# Minibinder edits against the 2'-5' RNA ligase of Knoellia locipacati

The site on this 2'-5' RNA ligase from Knoellia locipacati posed a problem of mixed chemistry. Small nonpolar and hydroxyl-bearing side chains lined its strands, with prolines, arginines and aspartates nearby, so a binder had to cover nonpolar surface while accommodating polar and charged groups. All structures and outcomes described here came from computation, and none from experiment.

Target sequence: MKNHWAREEPWPPGRRLWALYVTCGSTPPLVAHATAFQESLSGMRGLDLVEPRWLHMTVLGVAFVDEVDQRGMTRLLDRASTLVAAVPPIDMVAAAPRARTDAVWMSVSTTPSIGPLREDLAETVRTCLGREPHALPLPRTGFQPHISIAYANADPPRAQEVDERLGAVDLPPTPFRASHLSLLRLRREDARWSWDGEERIPFGGSAMP

Starting binder sequence: SQAEENERILKASLKELQKQARQAFEAYEFFKKESGGKDTPDVLGARDSYEQFSDGAKEVDAELKKIAAAR

Here is the predicted structure of the unmutated complex.
């Protein structure tokens, strides 16, 4: 595998990115599926395992926090909330994870497809912020819904060794439901994707408690 | 029941994966024709997408068959 953290320049310390994600850390069937496979990787060198609270599906990068003002972000959040409220909760199926170029991730199918929503959100970024959405690292195939369970670091394992360990876990594709999208203040530090702010944007028919 | 809900989600996933595989194959054919039959990055990307969606559909279908047989 290749070092995930060398794929782009390090962000300056404390820099944050606005990003639109599905956060998965409070979704029990997905967490159980992900952690069962992560246990098969226990003790393997060269992988940074994703803690349950940081499990996520990337939808769209927005902009560095320091590149946009609060008025633009308030407009973006308001319009994104209207778009997302028109979409029902999204049914998802997570496949068994595989070793990829720089990460171990589960392919995710979505019903309805999340592609049209992503395109509408990208247009919302253009109209509210006057810029293209920030490009986050994508699979070689382009945008593809997926949830990473580990990232390869500077001493990466061989993909075959990772896949052999993953293959010892016999779990079927696992259904789960996303009730919200999230606008995150995304953090890229300490060999970790994490966030220090989350604004949940409920899908239609999803009530916040 | 949760089992009935999961089966419904898997059935919908199968249909979506089959649709995505079909679309990826159409994209592959378009890029292959555009390149004069060469394996450009677009051709290889579309082929990889087709294989992934097709394999994903097979896995979901296999799980649905196991569920049906257990009844």
């Amino acid at each position: 595998m290749k070092n995930h953290w060398a794929r782009e320049e390090p962000w300056p310390p404390g820099r944050r990115l606005w990003a639109l994600y599905v956060t998965c850390g409070s979704t029990p069937p997905l967490v159980a599926h992900a952690t069962a496979f992560q246990e098969s990787l226990s003790g393997m060198r060269g992988l940074d395992l994703v803690e349950p609270r940081w499990l996520h599906m990337t939808v769209l990068g927005v902009a560095f926090v320091d590149e946009v003002d609060q008025r633009g972000m308030t407009r973006l959040l308001d319009r994104a909330s209207t778009l997302v409220a028109a979409v029902p909760p999204i049914d998802m199926v997570a496949a068994a994870p595989r070793a990829r170029t720089d990460a171990v991730w589960m392919s995710v199918s979505t019903t309805p497809s999340i592609g049209p929503l992503r395109e509408d959100l990208a247009e919302t970024v253009r109209t509210c912020l006057g810029r293209e959405p920030h490009a986050l690292p994508l699979p070689r195939t382009g945008f593809q819904p997926h949830i990473s369970i580990a990232y390869a670091n500077a001493d990466p394992p061989r993909a075959q060794e990772v896949d052999e360990r993953l293959g010892a876990v016999d779990l079927p594709p696992t259904p789960f439901r996303a009730s919200h999208l999230s606008l995150l203040r995304l953090r890229r530090e300490d060999a970790r994707w994490s966030w220090d702010g989350e604004e949940r944007i409920p899908f239609g028919g999803s009530a916040m408690p | 029941s949760q089992a009935e809900e999961n089966e419904r989600i898997l059935k919908a996933s199968l249909k979506e994966l089959q649709k995505q595989a079909r679309q990826a194959f159409e994209a592959y054919e378009f890029f292959k024709k555009e390149s004069g039959g060469k394996d450009t990055p677009d051709v290889l990307g579309a082929r990889d997408s087709y294989e992934q969606f097709s394999d994903g559909a097979k896995e979901v279908d296999a799980e649905l068959k196991k569920i049906a047989a257990a009844r």

The 71-residue minibinder met the site with two helices. Each variant was made from the current lead, initially the starting design, and compared with it.

## N6L

N6L was predicted to weaken binding greatly. In helix 1, leucine lay against target Pro175 just as asparagine had, and binder Ser49 gained a hydrogen bond to target Thr141. These contacts did not explain the loss.

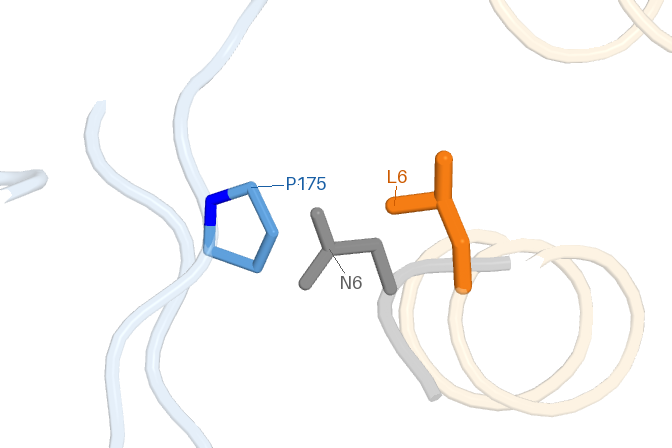
N6L beside target Pro175, with the old side chain gray, the new one orange and target residues blue. Each close-up shows one of several predicted models, with close polar atoms joined by dashes; the text counts only contacts that most of the models share.

## E59I

E59I was a predicted loss for binding. This helix 2 position traded a salt bridge with target Arg98 for nonpolar contact with target Pro173. An acid may suit the arginine's surroundings better than a branched hydrocarbon does.

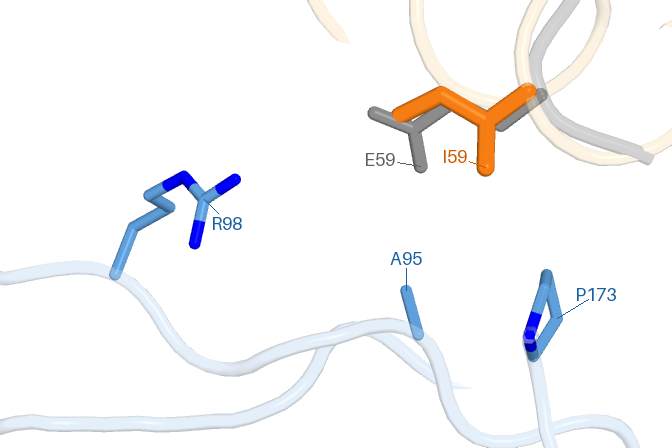
E59I with target Ala95, Arg98 and Pro173.

## I9L/Q20R/E63T

Checked in silico, I9L/Q20R/E63T looked like a major downgrade. Binder Ile9 had rested on target Asp91 and Pro175, Gln20 had grazed target Ser113, and Glu63 in helix 2 had met target Pro172. The variant could not be placed reliably, leaving its contacts and the responsible edit unknown.

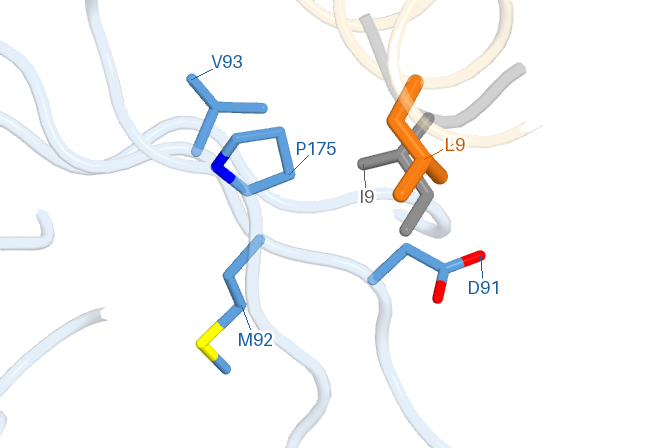
I9L with target Asp91, Met92, Val93 and Pro175.

## E5V

E5V had essentially no effect on predicted binding and was not kept. The helix 1 glutamate had paired with target Arg177 while sitting near the like charge of target Asp91; valine made no lasting contact. Attraction and repulsion may have roughly cancelled. Binder Glu59 also lost its salt bridge, which suggested that this pairing was dispensable.

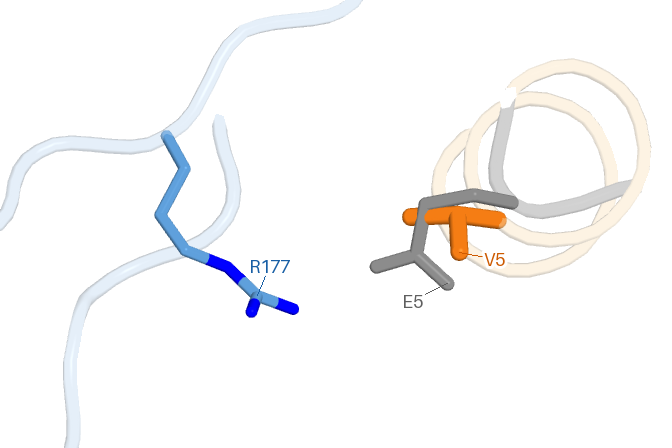
E5V beside target Arg177.

## G45L/Q52T/E59Y

G45L/Q52T/E59Y, all in helix 2, was a loss for modelled binding. Leucine settled against target Thr141. Tyrosine gave up the salt bridge to target Arg98, covered Ala95, Ala96, Pro172 and Pro173, and hydrogen-bonded to the target backbone. Threonine lost glutamine's hydrogen bonds to target Ser107 and Gln144. The added packing apparently did not offset the polar losses, although no edit was isolated.

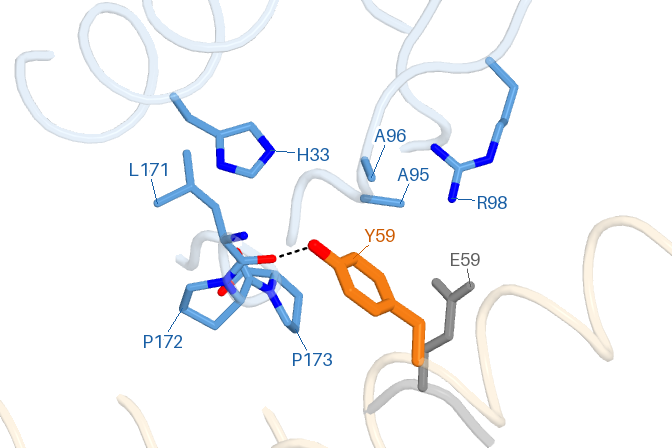
E59Y among target Ala95, Ala96, Arg98, Leu171, Pro172 and Pro173.

## I9R

In silico, I9R looked like a severe downgrade. Arginine preserved this helix 1 position's contact with target Asp91 and Pro175 and formed a salt bridge with the aspartate, but brought positive charge close to target Arg177. Binder Glu59 again lost its salt bridge. Repulsion and the loss of isoleucine's compact, branched shape were plausible causes.

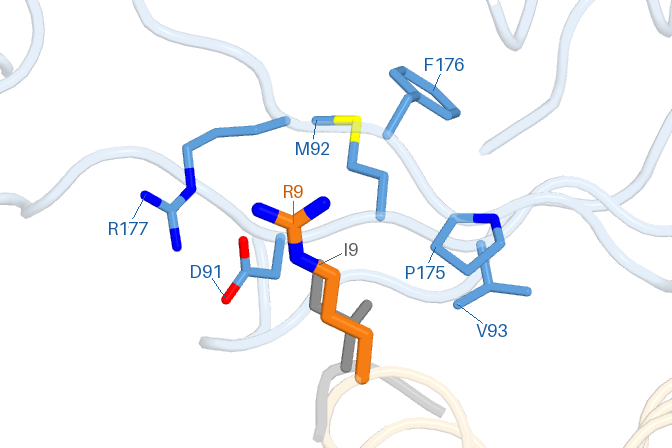
I9R with target Asp91, Val93, Pro175 and Arg177.

## L44A

L44A left predicted binding about unchanged and was not adopted. The helix 2 leucine had only brushed target Arg140, and alanine made no steady contact, so there was probably little to lose.

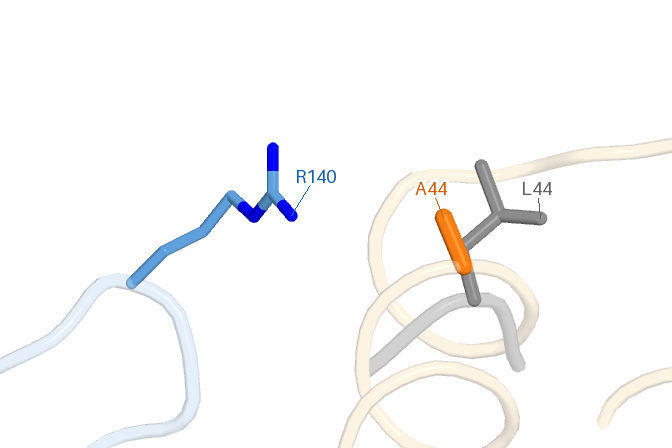
L44A beside target Arg140.

## S13A/Q52N/E63Y

S13A/Q52N/E63Y was a predicted gain for binding and became the current lead. In helix 1, alanine stayed against target Val93 without serine's hydrogen bond to Ser109. In helix 2, asparagine hydrogen-bonded to target Arg100 and Ser107, where glutamine had engaged Ser107 and Gln144. Tyrosine extended contact from target Pro172 to Pro173, as suits an aromatic ring beside prolines.

Binder Glu59 exchanged its salt bridge for contact with target Ala95 and a hydrogen bond to the Ala96 backbone, and binder Leu44 reached target Arg140. The gain could not be assigned to any one edit.

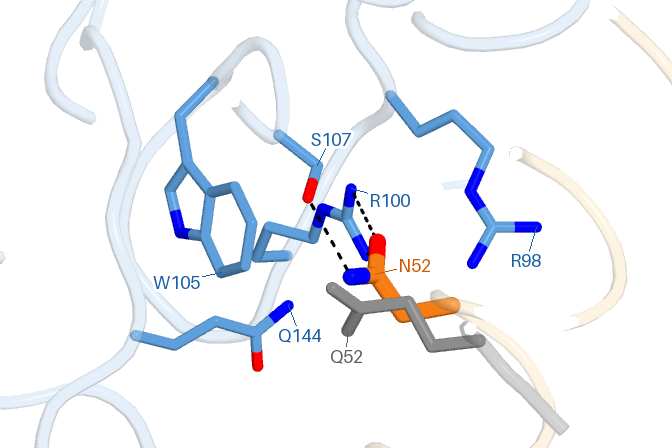
Q52N with target Arg98, Arg100, Trp105, Ser107 and Gln144.

## R8G/F53W/Y63R

Checked computationally, R8G/F53W/Y63R looked like a wash, and the current lead stood. Glycine removed a helix 1 charge near target Arg177. In helix 2, tryptophan leaned on target Gln144, which phenylalanine had scarcely reached, and arginine retained tyrosine's contact with target Pro172 and Pro173. Position 63 might therefore accept more than one long side chain, though opposing effects could have cancelled.

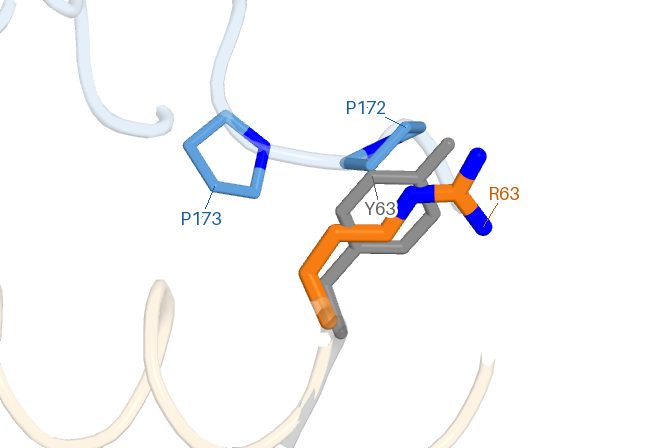
Y63R against target Pro172 and Pro173.

## S49D

S49D weakened predicted binding. The helix 2 serine had barely met target Thr141 and Gln144, whereas aspartate hydrogen-bonded to both; binder Leu44 meanwhile left target Arg140. Stripping water from a carboxylate may have cost more than bonds to neutral partners returned.

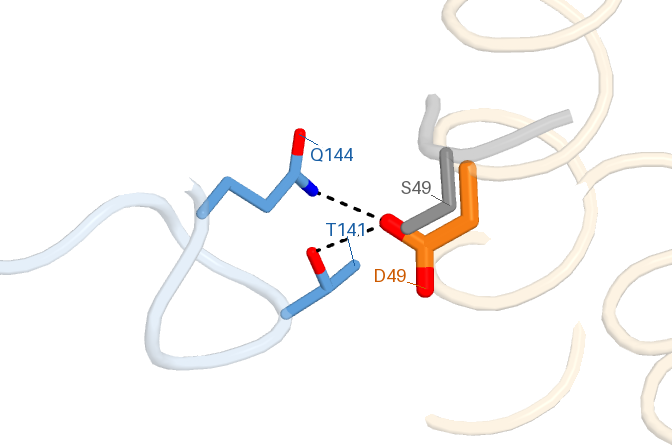
S49D with target Thr141 and Gln144.

## G56F

G56F was a gain for computed binding and was carried into the current lead. Glycine in helix 2 had made no steady contact, but phenylalanine spread across target Val93, Ala95, Ser107, Val108 and Ser109. The ring probably filled vacant space above these small strand residues and buried nonpolar surface. Binder Asn52 also switched a hydrogen bond from target Ser107 to Gln144.

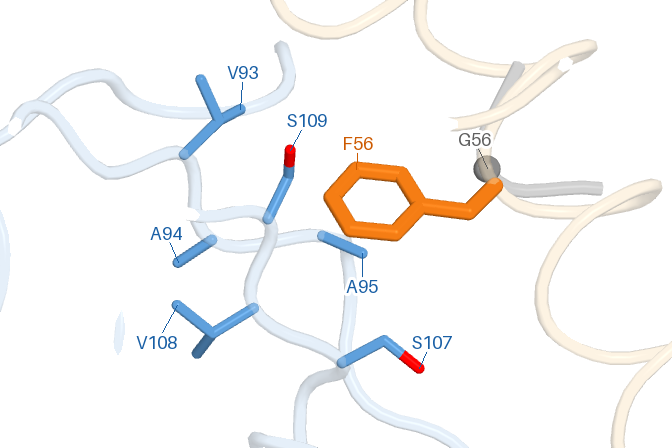
G56F over target Val93, Ala94, Ala95, Ser107, Val108 and Ser109.

## L10I/N52S/F56Q

When modelled, L10I/N52S/F56Q looked like a large downgrade. Isoleucine in helix 1 held target Val93 and Pro175 but lost Pro173. In helix 2, serine kept the hydrogen bond to target Gln144 but not to Arg100, and glutamine touched only Ser107 of the patch that phenylalanine had covered. Uncovering that patch probably contributed, given the result for G56F alone.

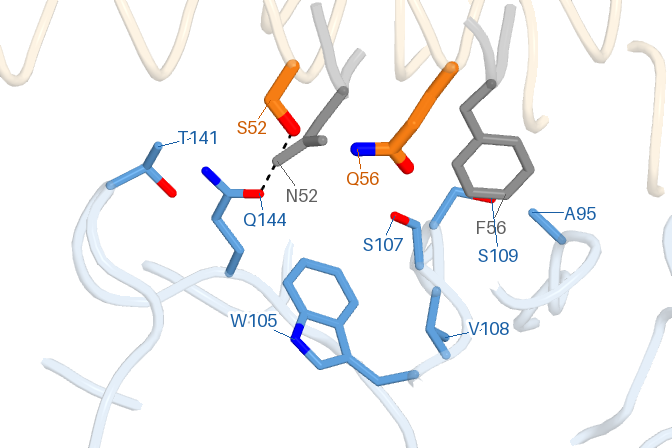
F56Q and N52S with target Ala95, Ser107, Val108, Ser109 and Gln144.

## E5H/F53P/E59Q

E5H/F53P/E59Q was predicted to weaken binding sharply. Histidine in helix 1 replaced the salt bridge to target Arg177 with a hydrogen bond. In helix 2, proline lost a faint contact with target Gln144, while glutamine kept the bond to the target Ala96 backbone but left Ala95. Proline lacks a backbone amide hydrogen and may have distorted the helix, although its effect was not isolated.

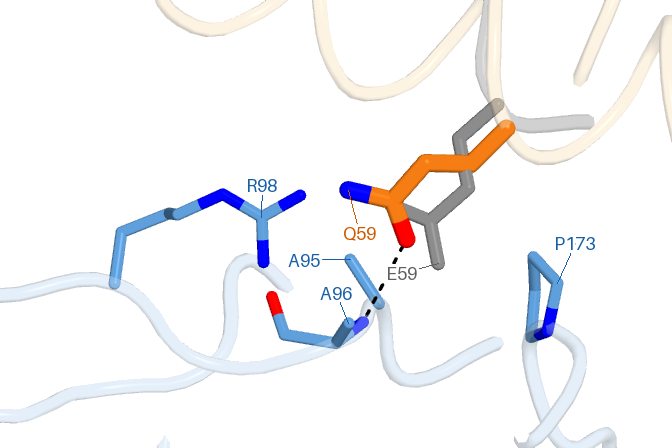
E59Q with target Ala95, Ala96, Arg98 and Pro173.

## A12P/D48E/N52G

A12P/D48E/N52G was an expected loss for binding. Proline in helix 1 only grazed target Thr111, like the alanine before it, and glutamate in helix 2 preserved the salt bridge to target Arg140. Glycine abolished asparagine's hydrogen bonds to target Arg100 and Gln144. Either that loss or the poor helix propensity of proline and glycine could have been responsible.

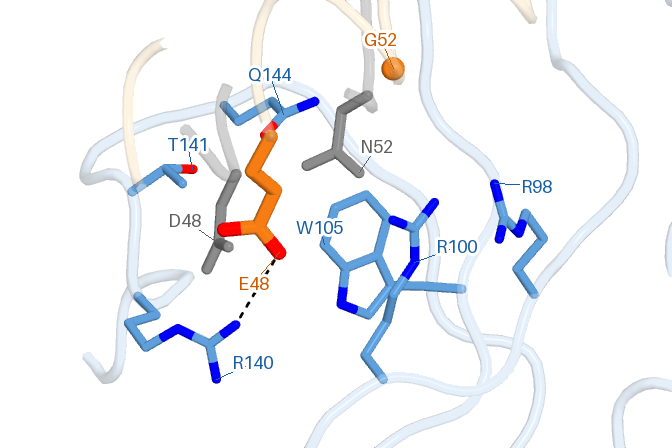
N52G and D48E with target Arg100, Arg140, Thr141 and Gln144.

## N52Y/F56G/Y63R

Checked in silico, N52Y/F56G/Y63R looked like a steep downgrade. Along helix 2, the new tyrosine exchanged asparagine's hydrogen bonds for bonds to the target backbone at Ala96 and Ser107, and lay against Arg98 and Arg100. Arginine stayed on target Pro172 and bonded to the Pro173 backbone. Glycine vacated the strand patch, and the new contacts seemingly could not replace the phenylalanine.

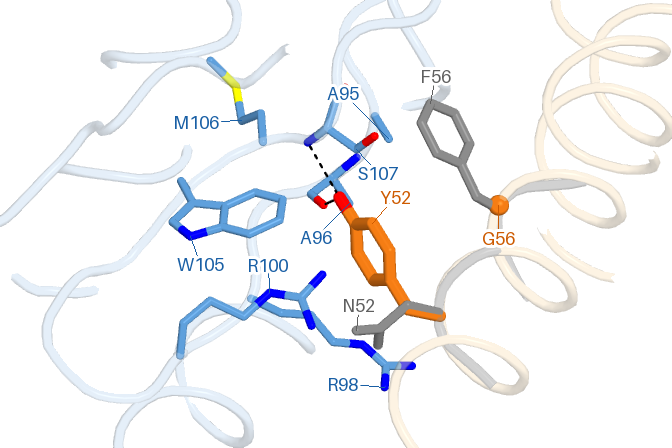
N52Y and F56G with target Ala95, Ala96, Arg98, Arg100 and Ser107, the old binder laid onto the new pose.

## L17F

L17F reduced predicted binding. Both side chains met target Ser109 from helix 1, but binder Ile9 lost target Pro175 and binder Phe56 lost target Val108. The larger ring may have crowded the interface and shifted its packing.

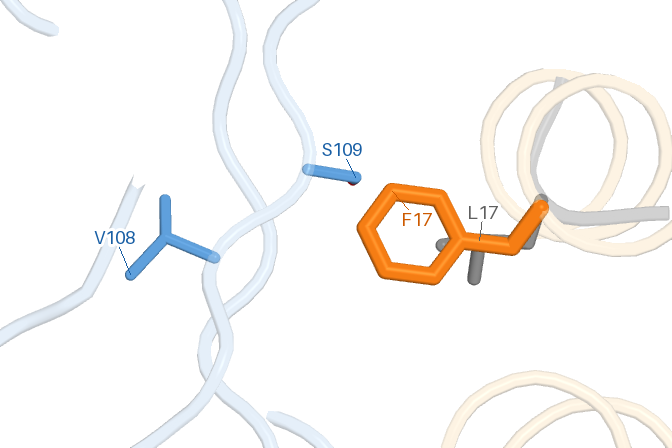
L17F with target Val108 and Ser109.

## A13S/D48L/E59P

A13S/D48L/E59P was a predicted loss for binding. Serine in helix 1 restored the hydrogen bond to target Ser109. In helix 2, leucine traded the salt bridge with target Arg140 for contact with Thr141, and proline kept target Pro173 but lost Ala95 and the Ala96 backbone bond. These losses, or strain from proline, may have outweighed the recovered bond.

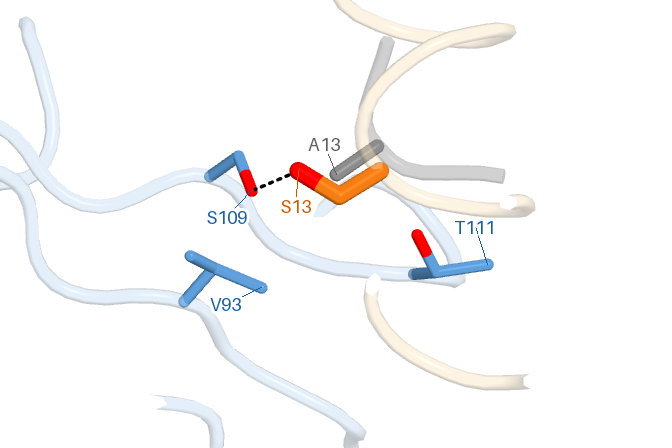
A13S with target Val93, Ser109 and Thr111.

## N6L/R8K/E59R

In the model, N6L/R8K/E59R looked like a major downgrade. In helix 1, leucine remained on target Pro175, while lysine lost the salt bridge that binder Arg8 had by then formed with target Asp91. Arginine in helix 2 surrendered glutamate's contacts and placed like charge near target Arg98. Binder Ile9 and Leu10 both left target Pro175. Repulsion probably contributed, but N6L alone had already been strongly unfavorable in the starting design.

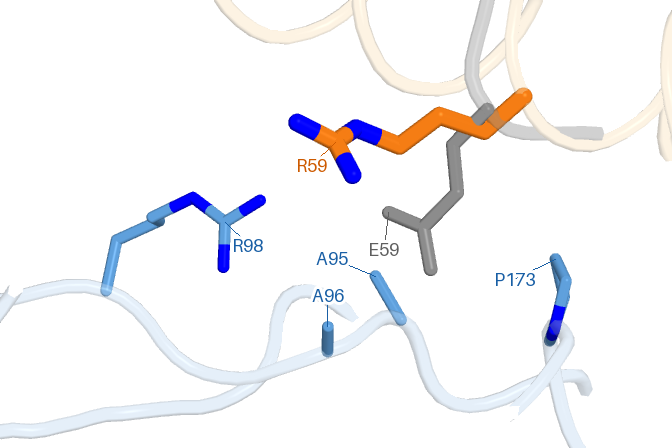
E59R with target Ala95, Ala96, Arg98 and Pro173.

## Final design and preferences of the site

The best design carried S13A/Q52N/G56F/E63Y. Its interface was modelled confidently, and it was predicted to bind far better than the start.

Final binder sequence: SQAEENERILKAALKELQKQARQAFEAYEFFKKESGGKDTPDVLGARDSYENFSDFAKEVDAYLKKIAAAR

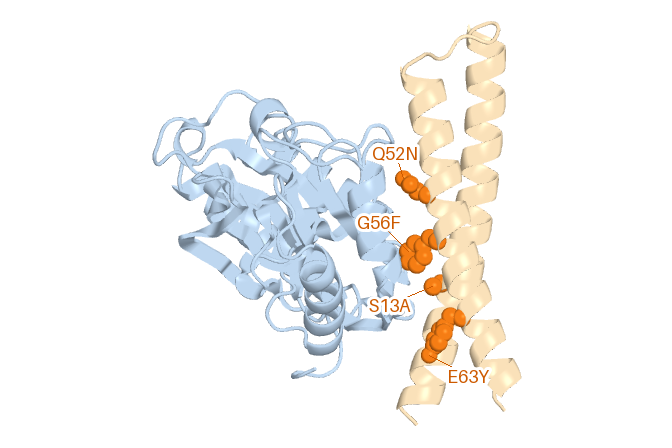
The final complex, with the target pale blue, the binder pale orange and side chains that differ from the start as orange spheres.

The predictions most clearly favored phenylalanine at binder position 56, covering the target strands around Val93, Ala95 and Ser107 to Ser109. Binder Ile9, Leu10, Ala13 and Leu17 supplied aliphatic packing from helix 1, while binder Val60 and a long side chain at 63 covered the target's Pro172 and Pro173 region. Among polar binder residues, the predictions favored keeping Asn6, Glu59 near target Ala96 and Arg98 and, on the evidence of combined edits only, Asn52 between target Arg100 and Gln144 and an acid at 48 facing target Arg140.

They disfavored leucine at binder position 6, aspartate at 49, phenylalanine at 17 and a small or polar residue at 56. New positive charge near target Arg177 or Arg98 and proline within either helix also appeared only in variants predicted to bind worse.